# Mutations at the interface of a minibinder for ribosomal protein uL22

The target was bacterial uL22, a protein of the large ribosomal subunit.

Target sequence: MISKAILRYTMVSPRKVRQVINLVRGRDVLEALSVLHNIKRGARVQVENVLKSAVNNAVKKYPDIRQKDLYISNIAADDGPTLKRFKAAAMGRAVRIRKRTSHILIELDKR

The site spanned two helices and their adjoining loops. Basic residues lay at both ends, with Arg15, Lys16, Lys40 and Arg41 on one side and Arg27 on the other. Between them were nonpolar Leu23, Val35 and Ile39 and polar Gln19, Asn22, Ser34 and Asn38. The starting minibinder, 84 residues long, met this surface mainly through its third and fourth helices.

Starting sequence: SDEELARLQNELLDLIEEAMEENGFSPETIRESIEQLRSKMAARDIDALLDAVASLLEQMKGAEKMSRIANVLDEIMDADDEDD

The predicted pose of the binder on its target:
């Protein structure tokens, strides 16, 4: 393992995260970034940010490392807590709604 | 709506078929894979559908096609959540 990054308590459901991470699991970082860049929906922003953080951590730790030599060696989504939120409803009232959260882990290695 | 879900499901199948053809899969493998995806759609088993699509995409290249598939899957997940 060359580097890792973790994003905890992100406000996107684990199902949405798993859909995105399954697209990039085991791919080279450059390919994964290309796939993520064109996704317009879902958990793309969260997964892309974690991936970019893992790449930055790798470059900090090993300044001679090239992004083109990195691949995603491990990627996982865990369920976070379900948060309670309020949404406006009729007659000036608020309704309580549930917001699912996720924890996202990315580990990079060199090929 | 059911009409929107059906449209999204058909779009997904067309994209996957095209991606498989571009990646050199045999017509028999493509037909079998599409049939399995249709079965998971009919059963409303969204998690099984997502897993099956992910397994197919692991064998493929083509960032643009994969991104389009991801966007349609996300819309399908939103439509499924509205029905629950």
């Amino acid at each position: 393992m060359i580097s890792k990054a973790i994003l905890r308590y992100t406000m996107v459901s684990p199902r949405k995260v798993r859909q995105v991470i399954n697209l990039v699991r085991g791919r080279d970082v450059l390919e994964a970034l290309s796939v993520l860049h064109n996704i317009k929906r879902g958990a793309r922003v969260q997964v892309e940010n974690v991936l970019k953080s893992a790449v930055n951590n790798a470059v900090k730790k090993y300044p001679d490392i090239r992004q083109k030599d990195l691949y995603i060696s491990n990627i996982a989504a865990d369920d976070g807590p379900t948060l309670k939120r309020f949404k406006a409803a009729a007659m000036g009232r608020a309704v309580r709604i549930r917001k699912r959260t996720s924890h996202i882990l990315i580990e990079l290695d060199k090929r | 709506s059911d009409e929107e879900l059906a449209r999204l499901q058909n779009e997904l199948l067309d994209l996957i078929e095209e991606a498989m053809e571009e990646n050199g899969f045999s017509p028999e493998t493509i037909r079998e894979s599409i049939e399995q995806l249709r079965s998971k759609m009919a059963a409303r088993d969204i998690d099984a559908l997502l897993d099956a699509v992910a397994s197919l995409l692991e064998q493929m290249k083509g960032a643009e096609k994969m991104s389009r598939i991801a966007n349609v899957l996300d819309e399908i997940m939103d439509a499924d959540d509205e029905d629950d």

All structures and binding effects were computed rather than measured. Each design was made from the current lead and compared with it.

## Helix 1 and the contacts with the basic patch

The first design introduced A19L in binder helix 1, where Ala19 had no steady target contact. The A19L variant probably bound the target better, and it became the current lead. Leu19 had no steady contact either, so the interface did not explain the gain. Improved packing within the binder was one possibility.

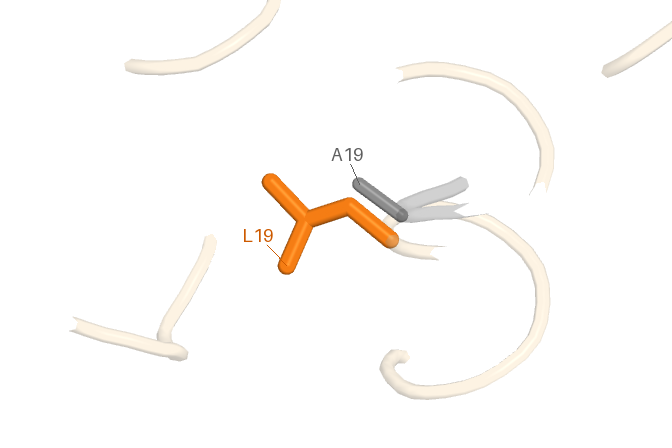
Close-up of A19L, with the old side chain gray and the new one orange; target residues, blue in the close-ups, are too distant to appear here. Here and below, any dashes link polar atoms that lie close in one sampled model; only those that persist from model to model count as bonds in the text.

L50M/D74E changed Leu50 in helix 3, which rested against target Arg15, and Asp74 in helix 4, which lay against target Lys16 and Arg41 and formed salt bridges with both. Computationally, this binder compared very unfavorably with the current lead. Met50 reached both Arg15 and Gln19. Glu74 kept the Lys16 salt bridge but lost the one to Arg41, and binder Glu75 also lost contact with Arg41. The weakened charge pairing may have contributed, although this design could not separate the two mutations.

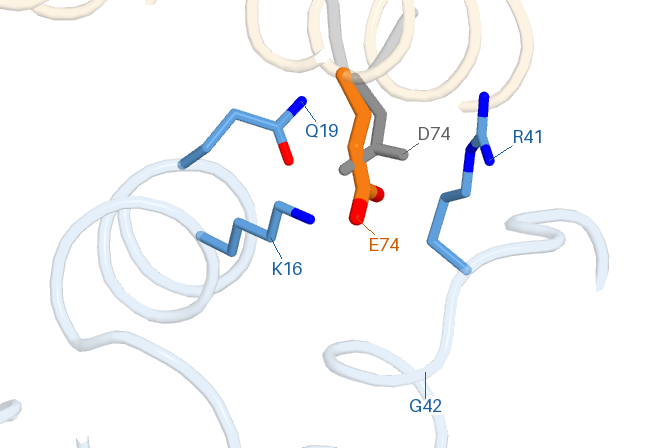
D74E with target Lys16, Gln19, Arg41 and Gly42.

D74E was then made alone, again replacing the aspartate that bridged Lys16 and Arg41. There was reason to expect that it made binding weaker. Glu74 touched Arg41 and hydrogen-bonded to the backbone of target Gly42, but formed neither salt bridge. Binder Asn71 gained contact with Lys40, while Glu75 again lost Arg41. The extra methylene probably carried the carboxylate out of position between the two bases. The larger drop in the double mutant suggested an added cost from L50M.

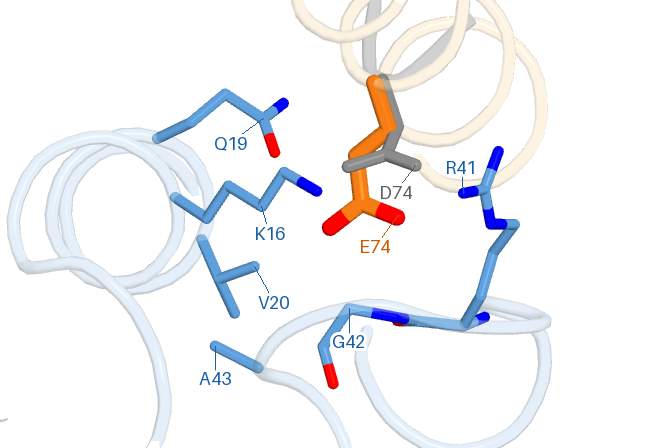
D74E with target Lys16, Gln19, Arg41, Gly42 and Ala43.

D47F replaced a helix 3 aspartate that formed a salt bridge with target Arg15. In the model, the variant looked like a much worse binder than the current lead. It could not be placed reliably on the target. An aromatic ring can stack against arginine, but here that apparently did not substitute for the charge pair.

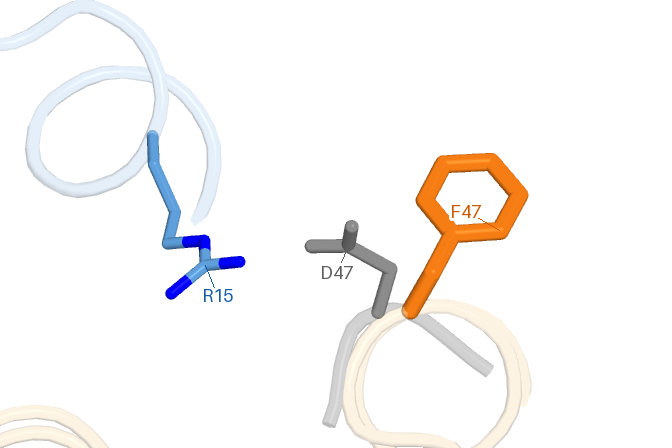
D47F, superimposed on the earlier pose, with target Arg15.

N71D altered a helix 4 asparagine that hydrogen-bonded to the backbone of target Lys40. The N71D variant probably bound the target better and was carried forward. Asp71 lay against Ile39, Lys40 and Arg41 and hydrogen-bonded to the backbone of both Lys40 and Arg41. A carboxylate can accept hydrogen bonds from successive backbone NH groups, and its charge likely suited this basic loop as well.

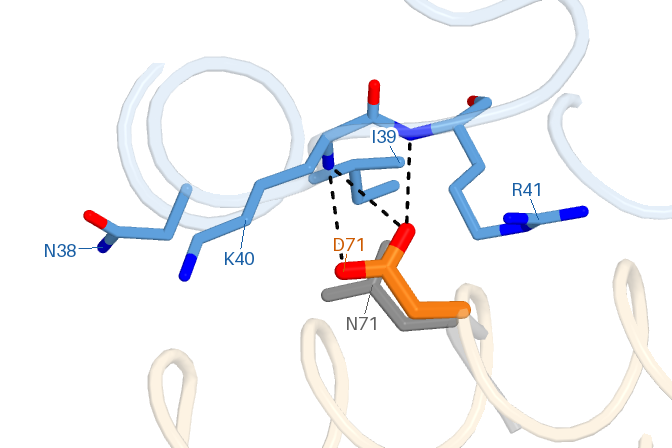
N71D with target Asn38, Ile39, Lys40 and Arg41.

L73S changed the helix 4 leucine that packed against target Gln19. Computationally, the binder carrying it fared far worse than the current lead. No dependable bound structure emerged. Serine is small, polar and less favorable in helices, so it may have both uncovered Gln19 and loosened the binder's own packing.

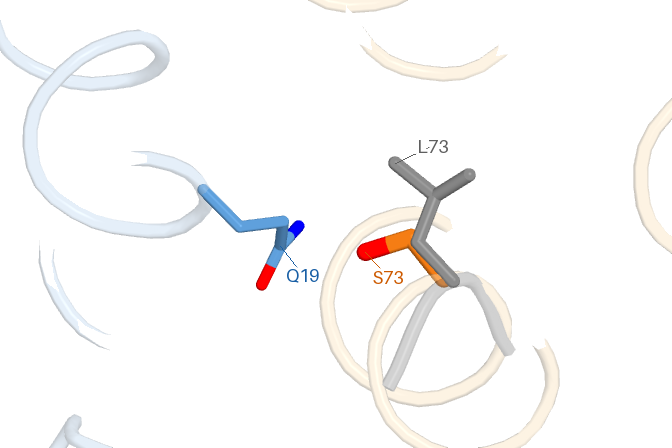
L73S, superimposed on the earlier pose, with target Gln19.

D47Y returned to the aspartate paired with target Arg15. There was reason to expect much weaker binding. As with phenylalanine, the position of the binder was uncertain. The tyrosine hydroxyl offered no evident rescue, consistent with a need for negative charge, a small side chain or both.

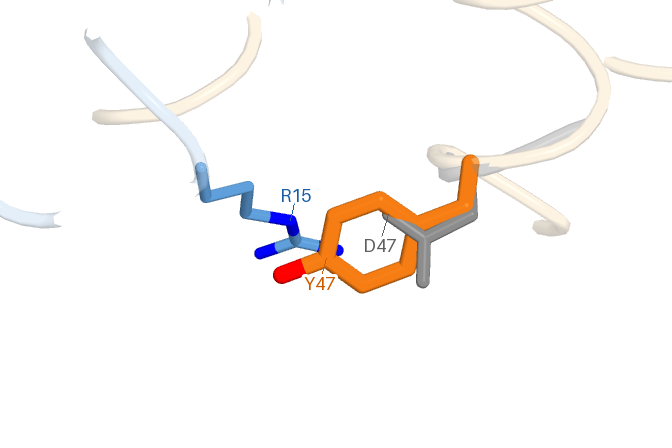
D47Y, superimposed on the earlier pose, with target Arg15.

## The surface around Arg27, Val35 and Ile39

L57K changed Leu57 in helix 3, whose backbone hydrogen-bonded to target Arg27 and whose side chain had touched Leu23 in the starting design. The variant looked like a far poorer binder than the current lead in the prediction. Its binding mode was unresolved. Any residue could in principle supply that backbone bond, so the likelier problem was a charged side chain in a nonpolar setting, close to an arginine.

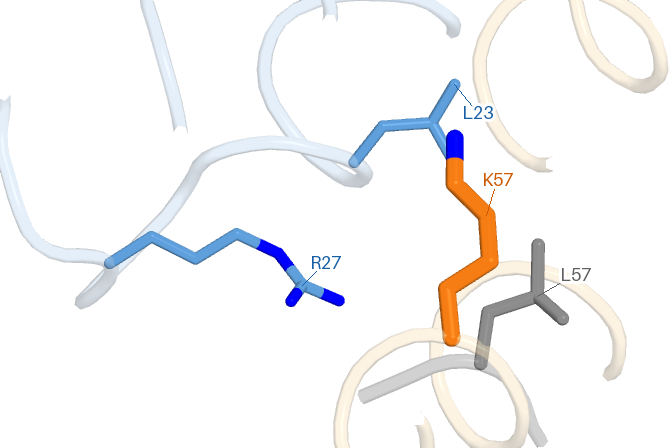
L57K, superimposed on the earlier pose, with target Leu23 and Arg27.

I46A/L57W combined two helix 3 mutations, at Ile46, which only grazed target Arg15, and at Leu57 beside Arg27. This variant probably bound the target much worse. The model gave no reliable complex. Tryptophan may have been too large for its site, or alanine may have left a gap within the binder, but neither was tested alone.

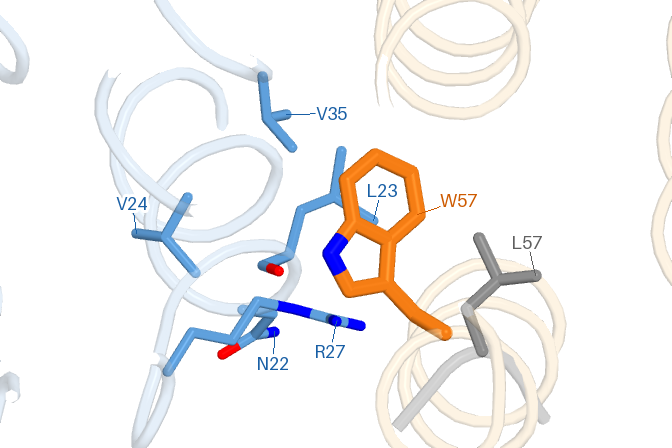
L57W, superimposed on the earlier pose, with target Asn22, Leu23, Arg27 and Val35.

M66I/S67A changed adjacent residues in helix 4. Met66 contacted target Arg27 and Val35, while Ser67 hydrogen-bonded to the Val35 backbone and lay against Asn38 and Ile39. Computationally, this binder compared favorably with the current lead and replaced it. Ile66 touched only Val35, and Ala67 kept Asn38 and Ile39 without the hydrogen bond. The backbone of binder Ala70 gained a hydrogen bond to target Gln19. Compact nonpolar side chains may have seated the helix more closely, but the gain belonged to the pair.

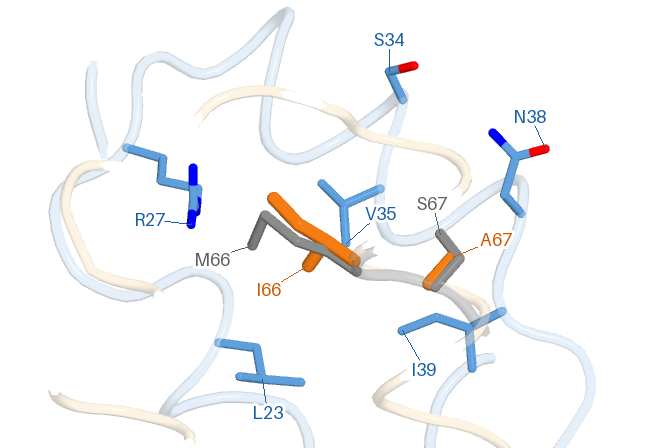
M66I/S67A with target Leu23, Arg27, Val35, Asn38 and Ile39.

A67W replaced the new alanine, which sat against target Asn38 and Ile39. There was reason to expect that it weakened binding greatly. The binder no longer had a well-defined placement. The indole ring probably could not fit where the two helices came close together.

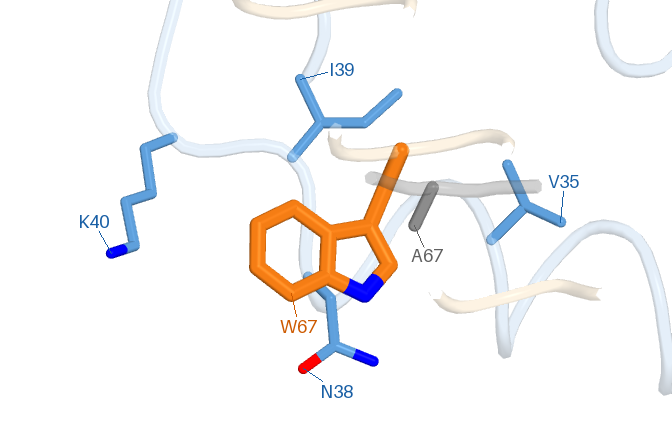
A67W with target Val35, Asn38, Ile39 and Lys40.

E58N changed a helix 3 glutamate in marginal contact with target Arg27. The modelled variant looked like neither a better nor a worse binder, and the current lead was kept. Asn58 only brushed Arg25 and Arg27. An acid at the rim, without a salt bridge, apparently contributed little even near arginines.

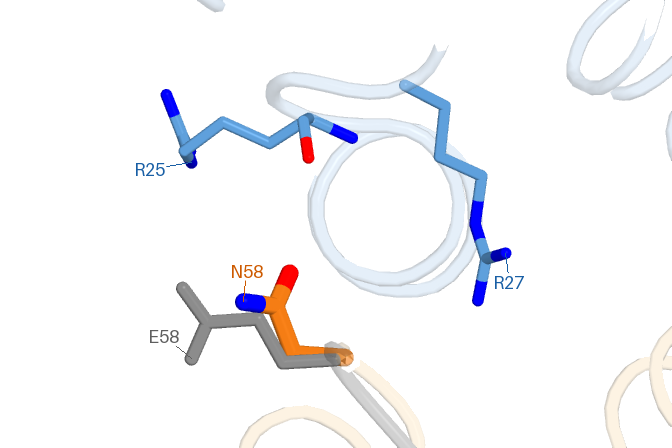
E58N with target Arg25 and Arg27.

A67I placed a branched side chain at the alanine facing target Asn38 and Ile39. The A67I variant probably bound the target far worse. Ile67 kept both contacts and added Val35, and binder Ile46 and Leu50 came against Arg15. However, binder Leu57 and Met60 lost their backbone hydrogen bonds to Arg27, and Ala63 lost Ser34. The added bulk seemed to tilt the binder away from the Arg27 end.

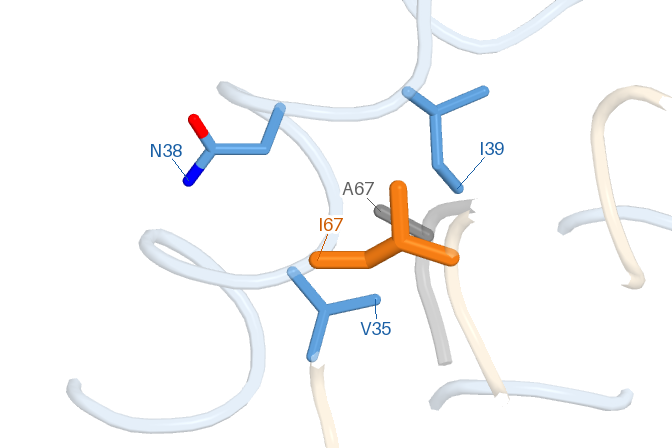
A67I with target Val35, Asn38 and Ile39.

I66F enlarged the isoleucine that packed against target Val35. Computationally, the binder carrying it compared unfavorably with the current lead. Phe66 reached Arg27 as well as Val35, and binder Leu50 touched Arg15, but the hydrogen bond between Ala70 and target Gln19 was lost. That bond had also been missing with Met66 just before the M66I/S67A design, suggesting that a longer side chain here shifted helix 4.

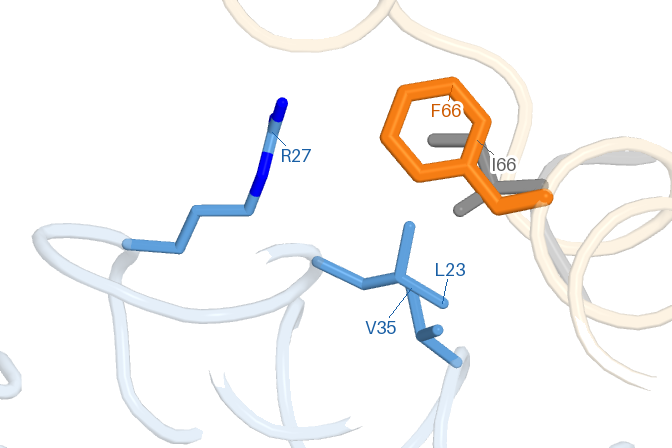
I66F with target Leu23, Arg27 and Val35.

L57E put an acid at the leucine whose backbone bonded to target Arg27. There was reason to expect that it made binding much weaker. Glu57 retained the backbone bond but formed no salt bridge. Binder Ile46 gained contact with Arg15, while Ala54 lost Asn22 and Ala70 lost its bond to Gln19. Because both charges fared badly here, the loss of leucine's nonpolar packing was a better explanation than repulsion alone.

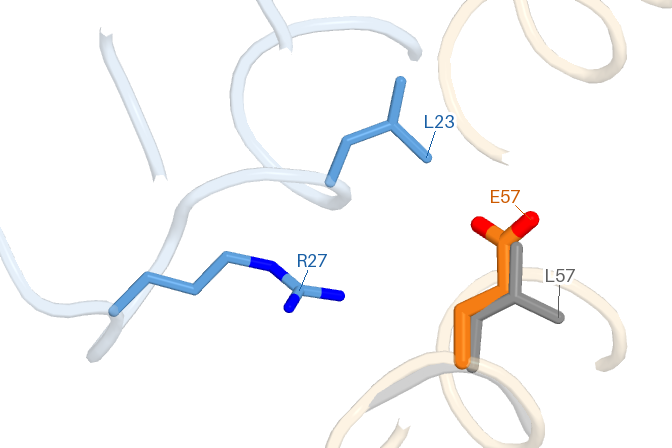
L57E with target Leu23 and Arg27.

## Along helix 4

A70Q changed the alanine that touched target Ile39 and hydrogen-bonded to Gln19 through its backbone. In the model, the variant looked like a much worse binder than the current lead. Its position on the target could not be established. This central site probably had neither room for glutamine nor partners for its amide.

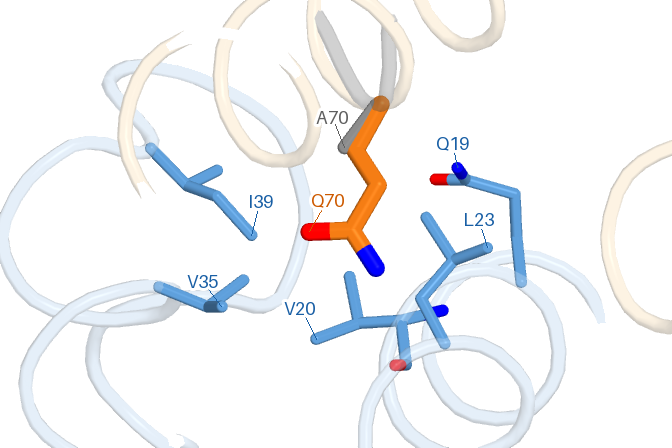
A70Q, superimposed on the earlier pose, with target Gln19, Leu23, Val35 and Ile39.

L73Y/D81L changed Leu73, which packed against target Gln19, and Asp81, which formed a salt bridge with Arg15. The double variant probably bound the target far worse. No trustworthy complex was obtained. Crowding by tyrosine and loss of the charge pair were both plausible causes and could not be distinguished.

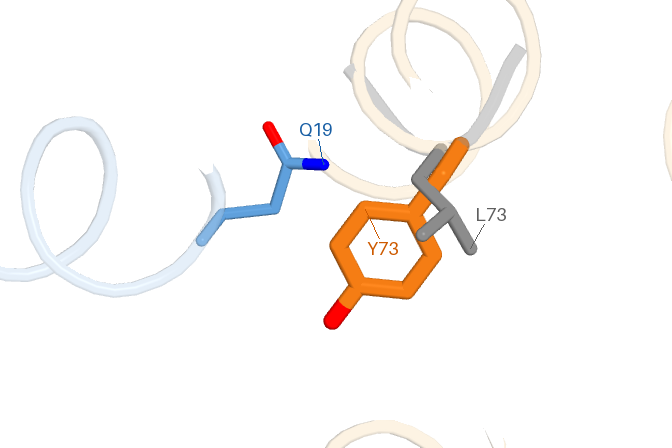
L73Y, superimposed on the earlier pose, with target Gln19.

E64Y/E75W replaced Glu64, which grazed target Asn38, and Glu75, which lay against Arg41 without a salt bridge. Computationally, this binder bound comparably to the current lead, and it was not adopted. Tyr64 and Trp75 made the same contacts as the glutamates, and binder Asp80 gained a salt bridge with Arg15. Both positions seemed exposed enough to accept large rings without net benefit.

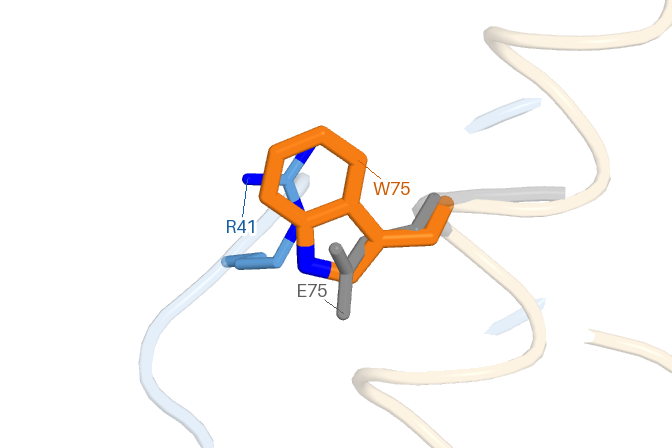
E75W with target Arg41.

A67E introduced an acid at the alanine packed against target Asn38 and Ile39. There was reason to expect far weaker binding. The bound arrangement was again uncertain. Glutamate shared the extra bulk of tryptophan and isoleucine, which pointed to size as the common problem, and burying its charge may have added to the cost.

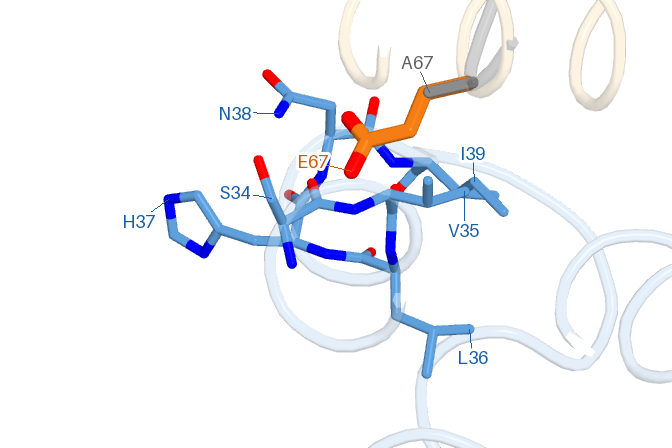
A67E, superimposed on the earlier pose, with target Ser34, Val35, Asn38 and Ile39.

## The resulting interface

The best design carried A19L/M66I/S67A/N71D. It was predicted to bind far better than the starting design, with a confidently modelled interface.

Final sequence: SDEELARLQNELLDLIEELMEENGFSPETIRESIEQLRSKMAARDIDALLDAVASLLEQMKGAEKIARIADVLDEIMDADDEDD

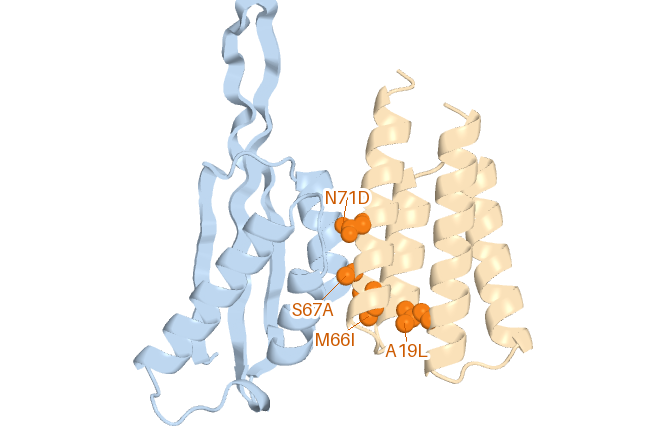
The final complex, with the target pale blue, the binder pale orange and side chains that differ from the start shown as orange spheres.

The predictions favored short acidic side chains at the target's basic patch. Binder Asp47 and Asp81 paired with Arg15, Asp74 and Asp78 with Lys16 and Arg41, and Asp71 with the backbone of Lys40 and Arg41. Placement mattered as well as charge, since glutamate was a poorer choice at position 74.

In the middle, the predictions favored compact nonpolar residues: binder Ala67 and Ala70 against target Ile39, Ile66 against Val35 and Leu73 against Gln19. Leucine was also preferred at position 57, whose backbone joined that of Met60 in holding target Arg27. Binder Ala54, Ala63 and Met77, and a salt bridge from Lys61 to target Glu31, were further contacts that were never mutated.

The changes to avoid, by these predictions, were added bulk at binder positions 67 and 70, aromatic rings at 47 and 66, either charge at 57 and serine at 73. Rim positions 58, 64 and 75 tolerated the substitutions tried but offered no predicted gain.